# A minibinder for a ubiquitin-like domain

The target is a ubiquitin-like domain-containing protein from Paniceae.

Target sequence: MISRTMRATDELQVLMDFYYHTVPVVPHGEGVFCYKGEVLDGGLAPGDYGMASGDRIDFFLEMRPDTFVTVTVRDARGPEVTRTMRMTDAMQDLFEFYFEMTAHVDRGTGRFVFDGKRVKGEHTPEDLGMVNGDKIDFFEDLLAG

Starting binder: SNAKELLLRLARYLYSVKGNDPKSKKIRQEINKEMDKLLDKMEEEGDNAEFDFDEFEKKYFNQ

Co-folded model of the target and the binder:
């Protein structure tokens, strides 16, 4: 269960993005958010649906094992970052998530390595032959100190 | 893989160089160049890449 305070006029996309950021086992943009049986539009606000303080939003996702892969990114200094993504998603999405989750790393720096080879942003898990639980090593450049 | 072992060893050298003085920054630059060269070599030649750590250590750490 995840809670977030919102104004009745704030876009629901803010809450949805917060959920995906907080629950990385869920692929970003997948699933549906529902309130009292109605599928929510991220461009609308809680007030548009008559929501009150303490109301519950349900999330639903059907995940087929052959469509998704759970991948971990690690480096020698920090905790591992784990995310579930589609086998066809660009690895750039994982890199951007990793940089967002790791405050100690300059965005767009370093390298991601899998099976001894550099992972490029246009690669997909399918291109790399990844399976659930595979790990990508991140090597910082530390040029800024 | 062989490349991973070499990269981890280079990363350990990289983390051992502390400070923001020009000499420390230069050494970190050189380690990063070697990491990138190793990765480029792995893309071209596969997981049989080699790296001369004795020469590297002489240049940067045994002075």
């Amino acid at each position: 269960m995840i809670s977030r305070t919102m104004r009745a006029t704030d876009e629901l996309q803010v809450l949805m993005d917060f959920y995906y950021h907080t629950v990385p086992v869920v692929p970003h943009g997948e699933g549906v958010f529902c309130y009292k049986g109605e599928v929510l539009d991220g461009g609308l606000a809680p007030g548009d649906y008559g929501m009150a303080s303490g109301d519950r939003i349900d999330f639903f996702l059907e995940m087929r094992p052959d469509t998704f892969v759970t991948v971990t990114v690690r480096d020698a200094r920090g905790p591992e970052v784990t995310r579930t993504m589609r086998m066809t998603d660009a690895m750039q999405d994982l890199f951007e998530f990793y940089f967002e989750m790791t405050a100690h790393v300059d965005r767009g720096t370093g390298r991601f390595v899998f099976d001894g080879k550099r992972v490029k942003g246009e690669h997909t898990p399918e291109d790399l032959g990844m399976v659930n639980g595979d790990k990508i090593d991140f090597f910082e450049d530390l040029l800024a100190g | 893989s062989n490349a991973k072992e070499l990269l981890l060893r280079l990363a350990r050298y990289l983390y051992s160089v502390k400070g923001n003085d020009p000499k420390s920054k230069k050494i970190r630059q050189e380690i990063n160049k070697e990491m990138d060269k190793l990765l480029d070599k792995m893309e071209e030649e596969g997981d049989n890449a080699e790296f001369d750590f004795d020469e590297f250590e002489k240049k940067y750490f045994n002075q």

All structures and binding effects described here are computed predictions, not laboratory measurements.

## The edges of the interface

The first mutant carries R12D, K25E and M35I. In the starting binder, our initial baseline, Arg12 and Lys25 have no steady partner, while Met35 rests against target Arg111. The prediction for this trio is that binding goes up.

Asp12 forms a salt bridge with target Arg77, Glu25 hydrogen-bonds to the backbone of target Ala144, and Ile35 keeps the Arg111 contact. Trading positive charges for negative ones probably suits this arginine-rich surface. All three replacements enter the baseline.

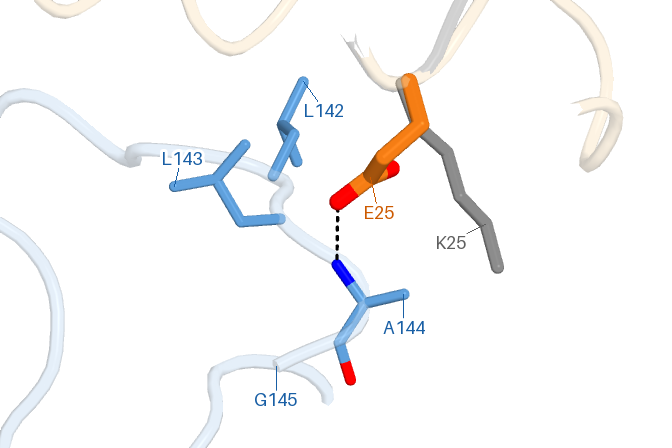
K25E is shown with the old side chain gray, the new one orange, and target Leu142, Leu143, Ala144 and Gly145 blue. Throughout, dashed lines are the polar contacts of just the one model drawn; only those that persist from model to model count as bonds in the text.

## Helix 1 and the target's Phe139

Next come L14Y, Y15F and F53M. Binder Leu14 touches target Asp141 and Leu142, Tyr15 hydrogen-bonds to target Asp75 and Glu140, and Phe53 has no steady contact. Relative to the baseline, these replacements make the predicted interaction stronger.

The binder shifts its pose. Tyr14 now meets target Ala76 and Phe139, and Phe15 nestles among target Arg74, Asp75, Ala76, Asp137 and Phe139. Binder Lys4 switches its salt bridge from target Asp137 to Asp115, while Met53 remains unpartnered. The neighboring rings plausibly cover this patch better, though their contributions cannot be separated. This mutant becomes the baseline.

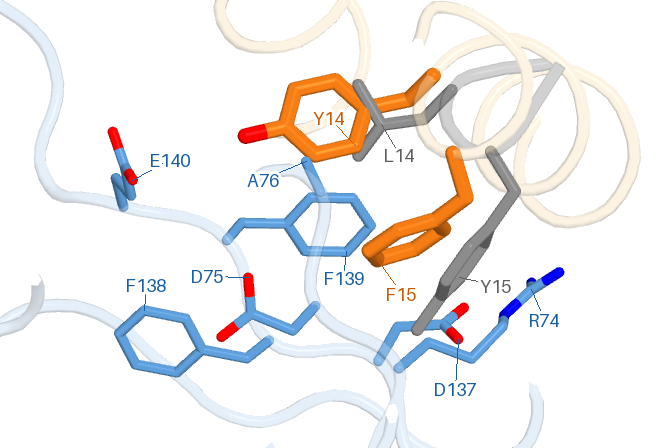
Y15F and L14Y appear beside target Arg74, Ala76 and Phe139, with the old binder laid onto the new pose.

A11H, D12E, E25T and N32D follow. Binder Ala11 touches target Phe139, Asp12 and Glu25 now pair with target Arg74 and Arg77 respectively, and Asn32 hydrogen-bonds to target Arg111 and the Glu140 backbone. Under these replacements, the interface is expected to become far weaker.

No reliable bound structure emerges. Histidine may crowd a space that fits alanine, and aspartate lacks asparagine's hydrogen-bond donor. The baseline stays.

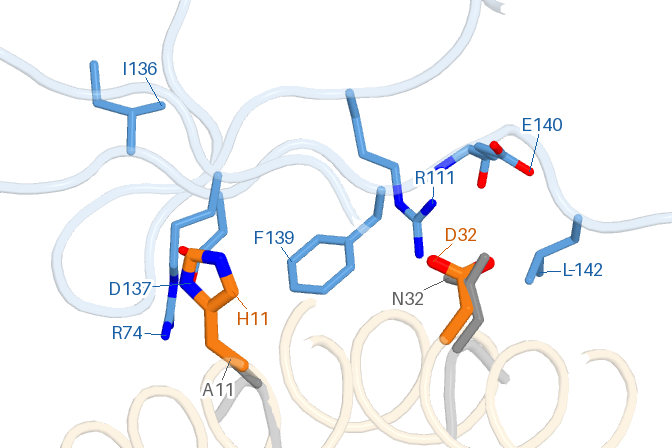
N32D and A11H are overlaid on the earlier pose, near target Arg111, Phe139 and Glu140.

## Packing around the target's Val113 and Phe139

Now consider L6N, L7I, L39I and D54E. Binder Leu7 touches target Gly116, and Leu39 lies against target Val113, Lys117 and Arg118. Leu6 and Asp54 have no steady partners. Compared with the baseline, this set raises predicted affinity.

Ile7 retains target Gly116, and Ile39 retains Val113 and Arg118. Elsewhere, binder Leu8 reaches target Asp115, and Gln29 gains hydrogen bonds to the target backbone at Asp141 and Leu143. The beta-branched side chains may subtly reseat the helices. All four replacements are carried forward.

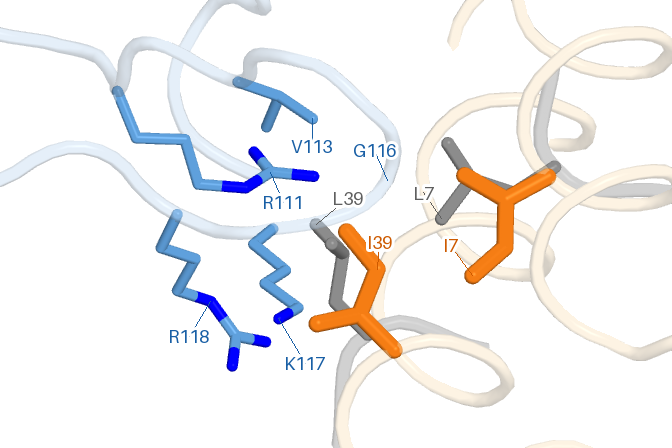
L39I and L7I are shown with target Val113, Gly116 and Arg118.

The next mutant combines Y14L, F15R and I39L. Binder Tyr14 and Phe15 both touch target Ala76 and Phe139, while Ile39 touches target Val113 and Arg118. Here the call is that predicted binding falls sharply.

The binder cannot be placed with confidence. Both rings are lost, and Arg15 would bring positive charge near target Arg74, a possible source of repulsion. The mutant is dropped.

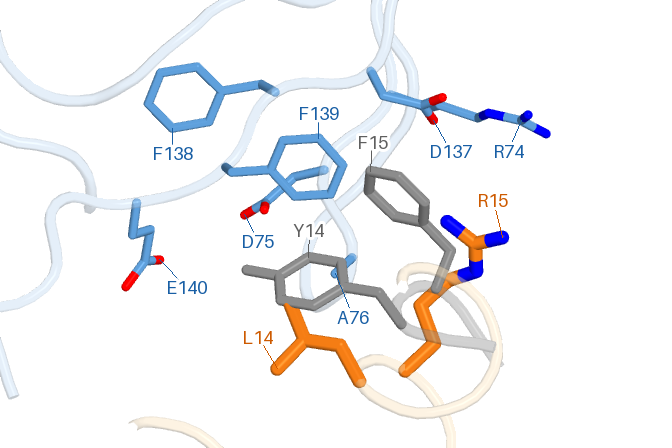
F15R and Y14L are shown with target Arg74, Ala76 and Phe139.

## Charges along the target's 115–118 loop

Take K4G, V17I and E43F. Binder Lys4 and Glu43 form salt bridges with target Asp115 and Arg118 respectively, and Val17 grazes target Ala76. Against the baseline, they make the modelled interaction much weaker.

The pose is uncertain, but neither glycine nor phenylalanine can keep a salt bridge, and glycine may also loosen helix 1. None is kept.

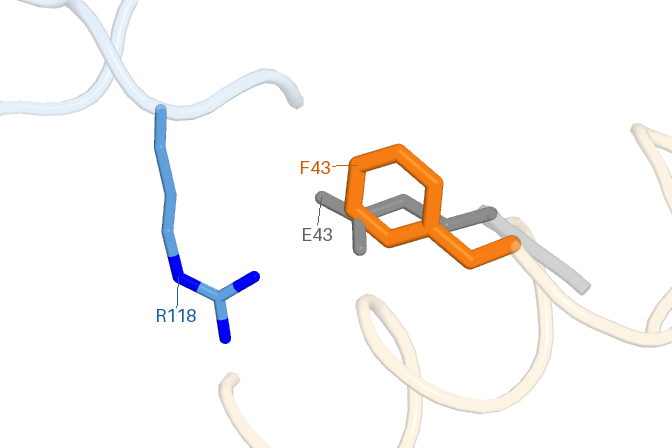
E43F is overlaid on the earlier pose beside target Arg118.

## The aromatic pair and helix 2

F15Y, Q29K, I35M and I39L come together. Binder Phe15 and Ile35 touch target Phe139, Gln29 bonds to the target backbone at Asp141 and Leu143, and Ile39 meets target Val113. With these replacements, the interface is predicted to weaken greatly.

Tyr15 keeps its packing and adds hydrogen bonds to target Arg74 and Asp137. However, Lys29 loses the backbone bonds, Leu39 leaves target Val113, and binder Asp12 loses its bridge to target Arg74. These losses probably outweigh the gains, and the baseline holds.

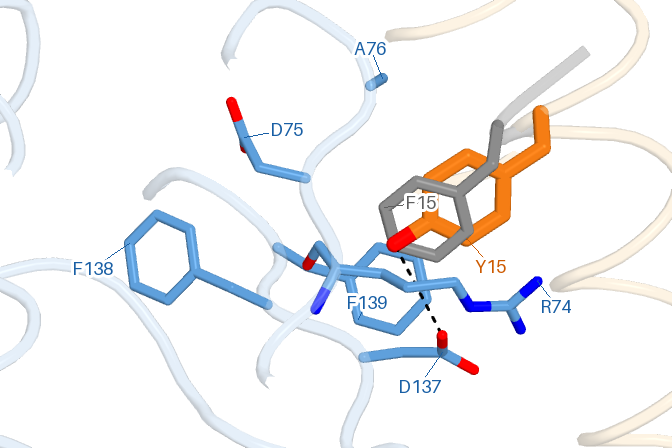
F15Y is shown among target Arg74, Asp137 and Phe139.

Another mutant has Y14W, F15M, K33A and M42L. Binder Tyr14 and Phe15 cover target Ala76 and Phe139, Lys33 contacts target Leu142 and Gly145, and Met42 skims target Gly116 and Lys117. The combination lowers computed affinity far below the baseline.

With no dependable pose, we can only suggest that tryptophan is too bulky or that flexible methionine substitutes poorly for a flat ring. The set is discarded.

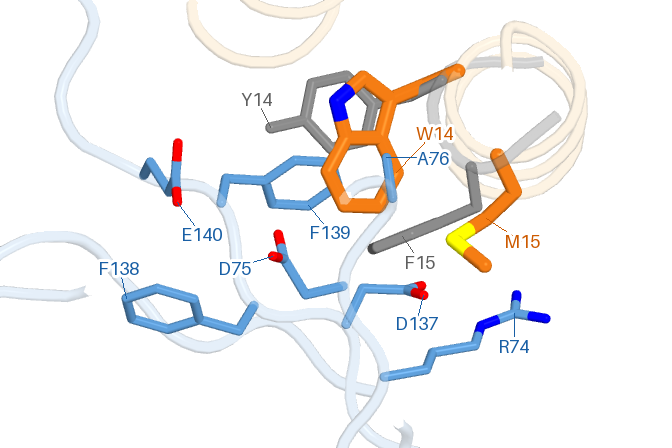
F15M and Y14W are shown with target Ala76, Asp137 and Phe139.

Next are F15Y, R28N, I39D and D40L. Binder Phe15 sits by target Phe139, Arg28 brushes target Ala76 and Arg77, Ile39 covers target Val113, and Asp40 pairs with target Arg118. The forecast is that binding drops steeply.

The bound arrangement is unresolved. Asp39 would put charge against nonpolar target Val113, and Leu40 cannot form a salt bridge, so either could contribute. We keep the baseline.

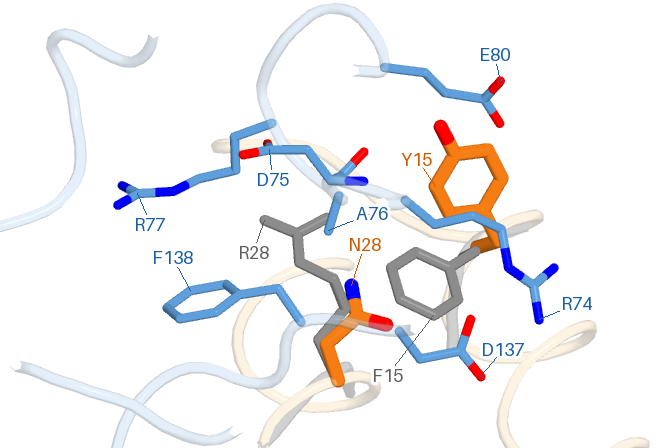
F15Y and R28N are overlaid on the earlier pose, near target Arg74, Ala76 and Arg77.

## Helix 2 and the target's C-terminal tail

Consider Y14G, K33M and D36Q. Binder Tyr14 touches target Phe139, Lys33 bonds to the backbone of target Gly145, and Asp36 bridges target Arg111 and Arg118. Relative to the baseline, the predicted interaction is far weaker.

No convincing pose is found. Losing a ring, a hydrogen-bond donor and a charge shared by two arginines offers several plausible causes. The baseline is unchanged.

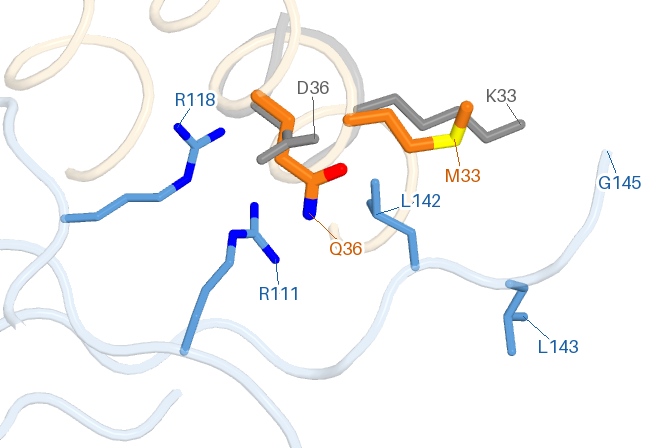
D36Q and K33M are overlaid on the earlier pose, near target Arg111, Arg118 and Gly145.

Q29Y, K33V and I39Q all lie on helix 2. Binder Gln29 and Lys33 hydrogen-bond to the backbone of the target's tail, and Ile39 touches target Val113 and Arg118. Under these replacements, the interface is expected to become weaker.

Tyr29 and Val33 still touch target Leu142 but lose the backbone bonds. Gln39 gives up target Val113 while bonding to Arg111 and the Gly116 backbone. The new bonds apparently fail to repay the losses, and the mutant is set aside.

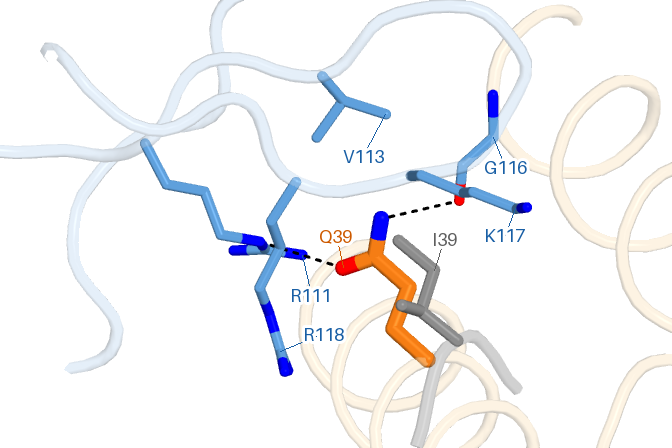
I39Q is shown with target Arg111, Val113, Gly116 and Arg118.

## The patch around the target's Ala76 and its polar surroundings

Now take R9K, F15L and L38V. Of the binder residues replaced, only Phe15 steadily touches the target, spanning Arg74 to Ala76, Asp137 and Phe139. This set greatly lowers predicted affinity from the baseline.

Leu15 reaches target residues 74–76 but neither Asp137 nor Phe139, and binder Asp36 loses some contacts. New hydrogen bonds from binder Tyr14 and Asn20 seem not to compensate. The missing ring is the likeliest cause, though Lys9 and Val38, still unpartnered, could act indirectly. Nothing is retained.

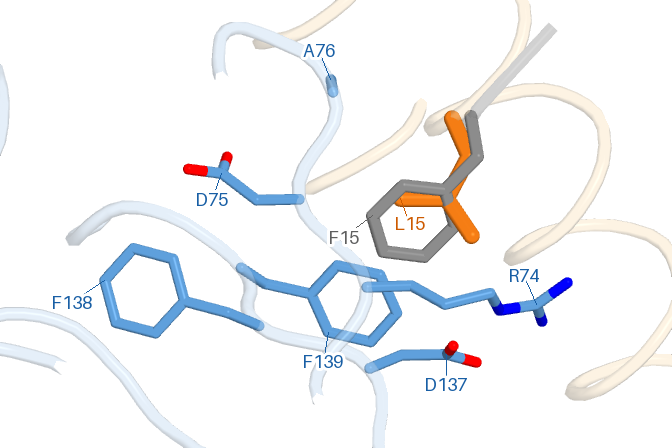
F15L is shown with target Ala76, Asp137 and Phe139.

Y14L, N32F and M42T follow. Binder Tyr14 meets target Ala76 and Phe139, Asn32 bonds to target Arg111 and Glu140, and Met42 lightly touches target Gly116 and Lys117. The prediction is that binding goes far down.

There is no trustworthy pose to inspect. Phe32 cannot make asparagine's side-chain hydrogen bonds and may be too large, while Leu14 offers less packing surface. The baseline remains.

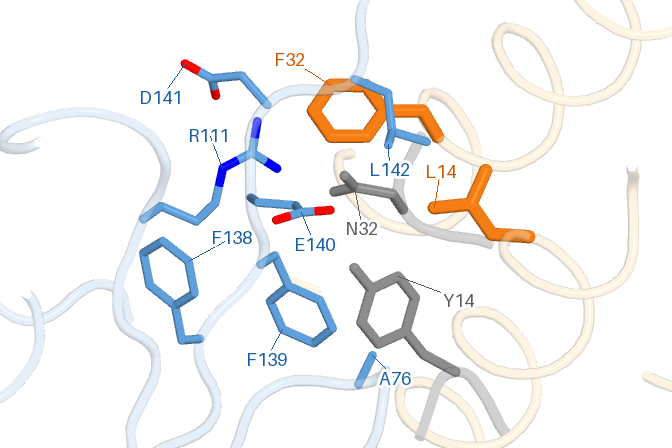
N32F and Y14L are shown with target Arg111, Phe139 and Glu140.

The next mutant carries Y14R, F15Y and N32H, changing both binder rings on target Phe139 and the amide bonded to target Arg111 and Glu140. Compared with the baseline, the computed interaction is much weaker.

Arg14 pairs with target Asp75, and Tyr15 bonds to target Glu80 but leaves Asp137 and Phe139. His32 touches target Phe139 and Leu142 without the former hydrogen bonds. The new contacts seem a poor exchange for the original fit, and the mutant is dropped.

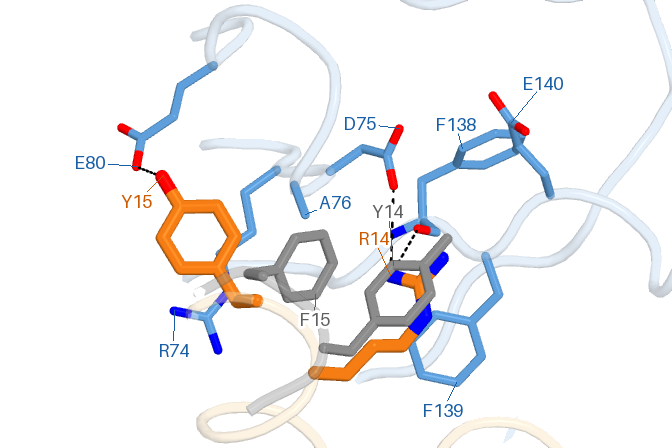
F15Y and Y14R are shown with target Asp75, Glu80 and Phe139.

Then come Y14E, E25D and E43N. Binder Tyr14 rests on target Ala76 and Phe139, Glu25 now only grazes target Arg77, and Glu43 pairs with target Arg118. With these replacements, the modelled interface becomes far weaker.

The binder's placement is unclear. Putting charge on a nonpolar patch while removing a salt bridge is a plausible explanation. The baseline stands.

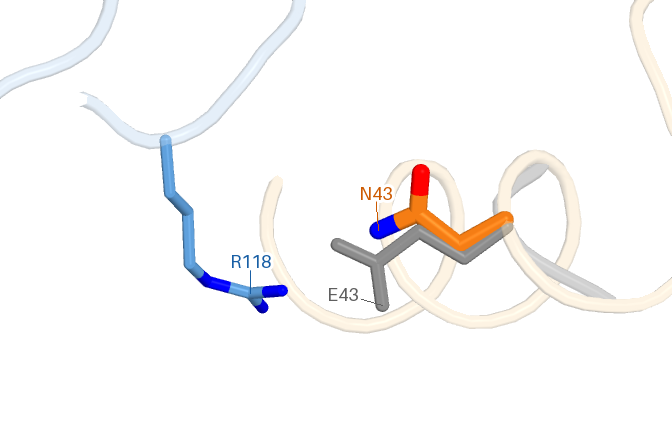
E43N is overlaid on the earlier pose beside target Arg118.

Consider K4E, F15Y and I39Q. Binder Lys4 pairs with target Asp115, Phe15 lies between target Ala76 and Phe139, and Ile39 covers target Val113. These replacements take predicted affinity far below the baseline.

Glu4 pairs with target Lys117 instead, and Tyr15 and Gln39 both add hydrogen bonds, so the contacts do not readily explain the drop. Lost packing on target Val113, or the cost of pulling polar groups out of water, may matter. The mutant is not kept.

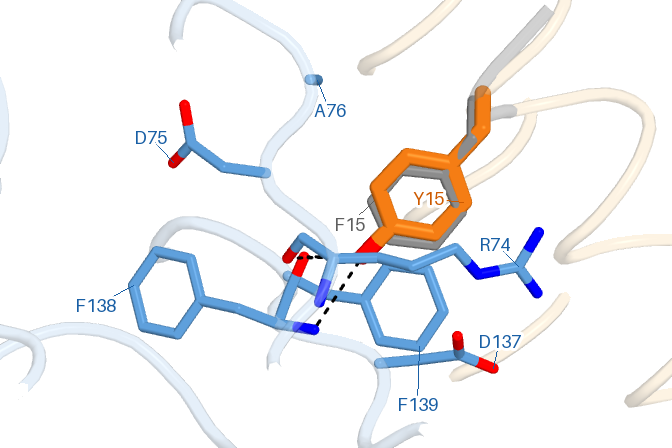
F15Y is shown with target Arg74, Phe138 and Phe139.

## The whole interface

The best design combines R12D, K25E and M35I with L14Y, Y15F and F53M, then L6N, L7I, L39I and D54E. It is predicted to bind far better than the start, with a confidently modelled interface.

Final binder: SNAKENILRLADYYFSVKGNDPKSEKIRQEINKEIDKLIDKMEEEGDNAEFDMEEFEKKYFNQ

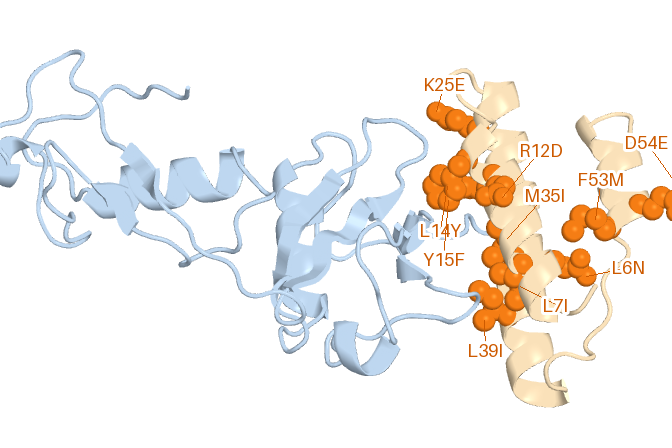
The final complex shows the target in pale blue and the binder in pale orange, with side chains that differ from the start as orange spheres.

The predictions favor a nonpolar center on the binder: Tyr14 and Phe15 against target Ala76 and Phe139, Ile35 on target Phe139, and Ile39 on target Val113. Around it they favor complementary charges, with binder Lys4 facing target Asp115, Asp12 facing target Arg74, and Asp36, Asp40 and Glu43 gathered around target Arg118. They also favor hydrogen-bond donors at binder positions 29, 32 and 33, where glutamine, asparagine and lysine hold the backbone of the target's tail.

The predictions argue against replacing either aromatic residue, even Phe15 with tyrosine, making binder position 39 polar, or removing those charges and donors. Extra hydrogen bonds do not by themselves improve predicted binding. Because every mutant combines several replacements, these preferences are inferred from patterns across mutants, with no single residue's effect isolated.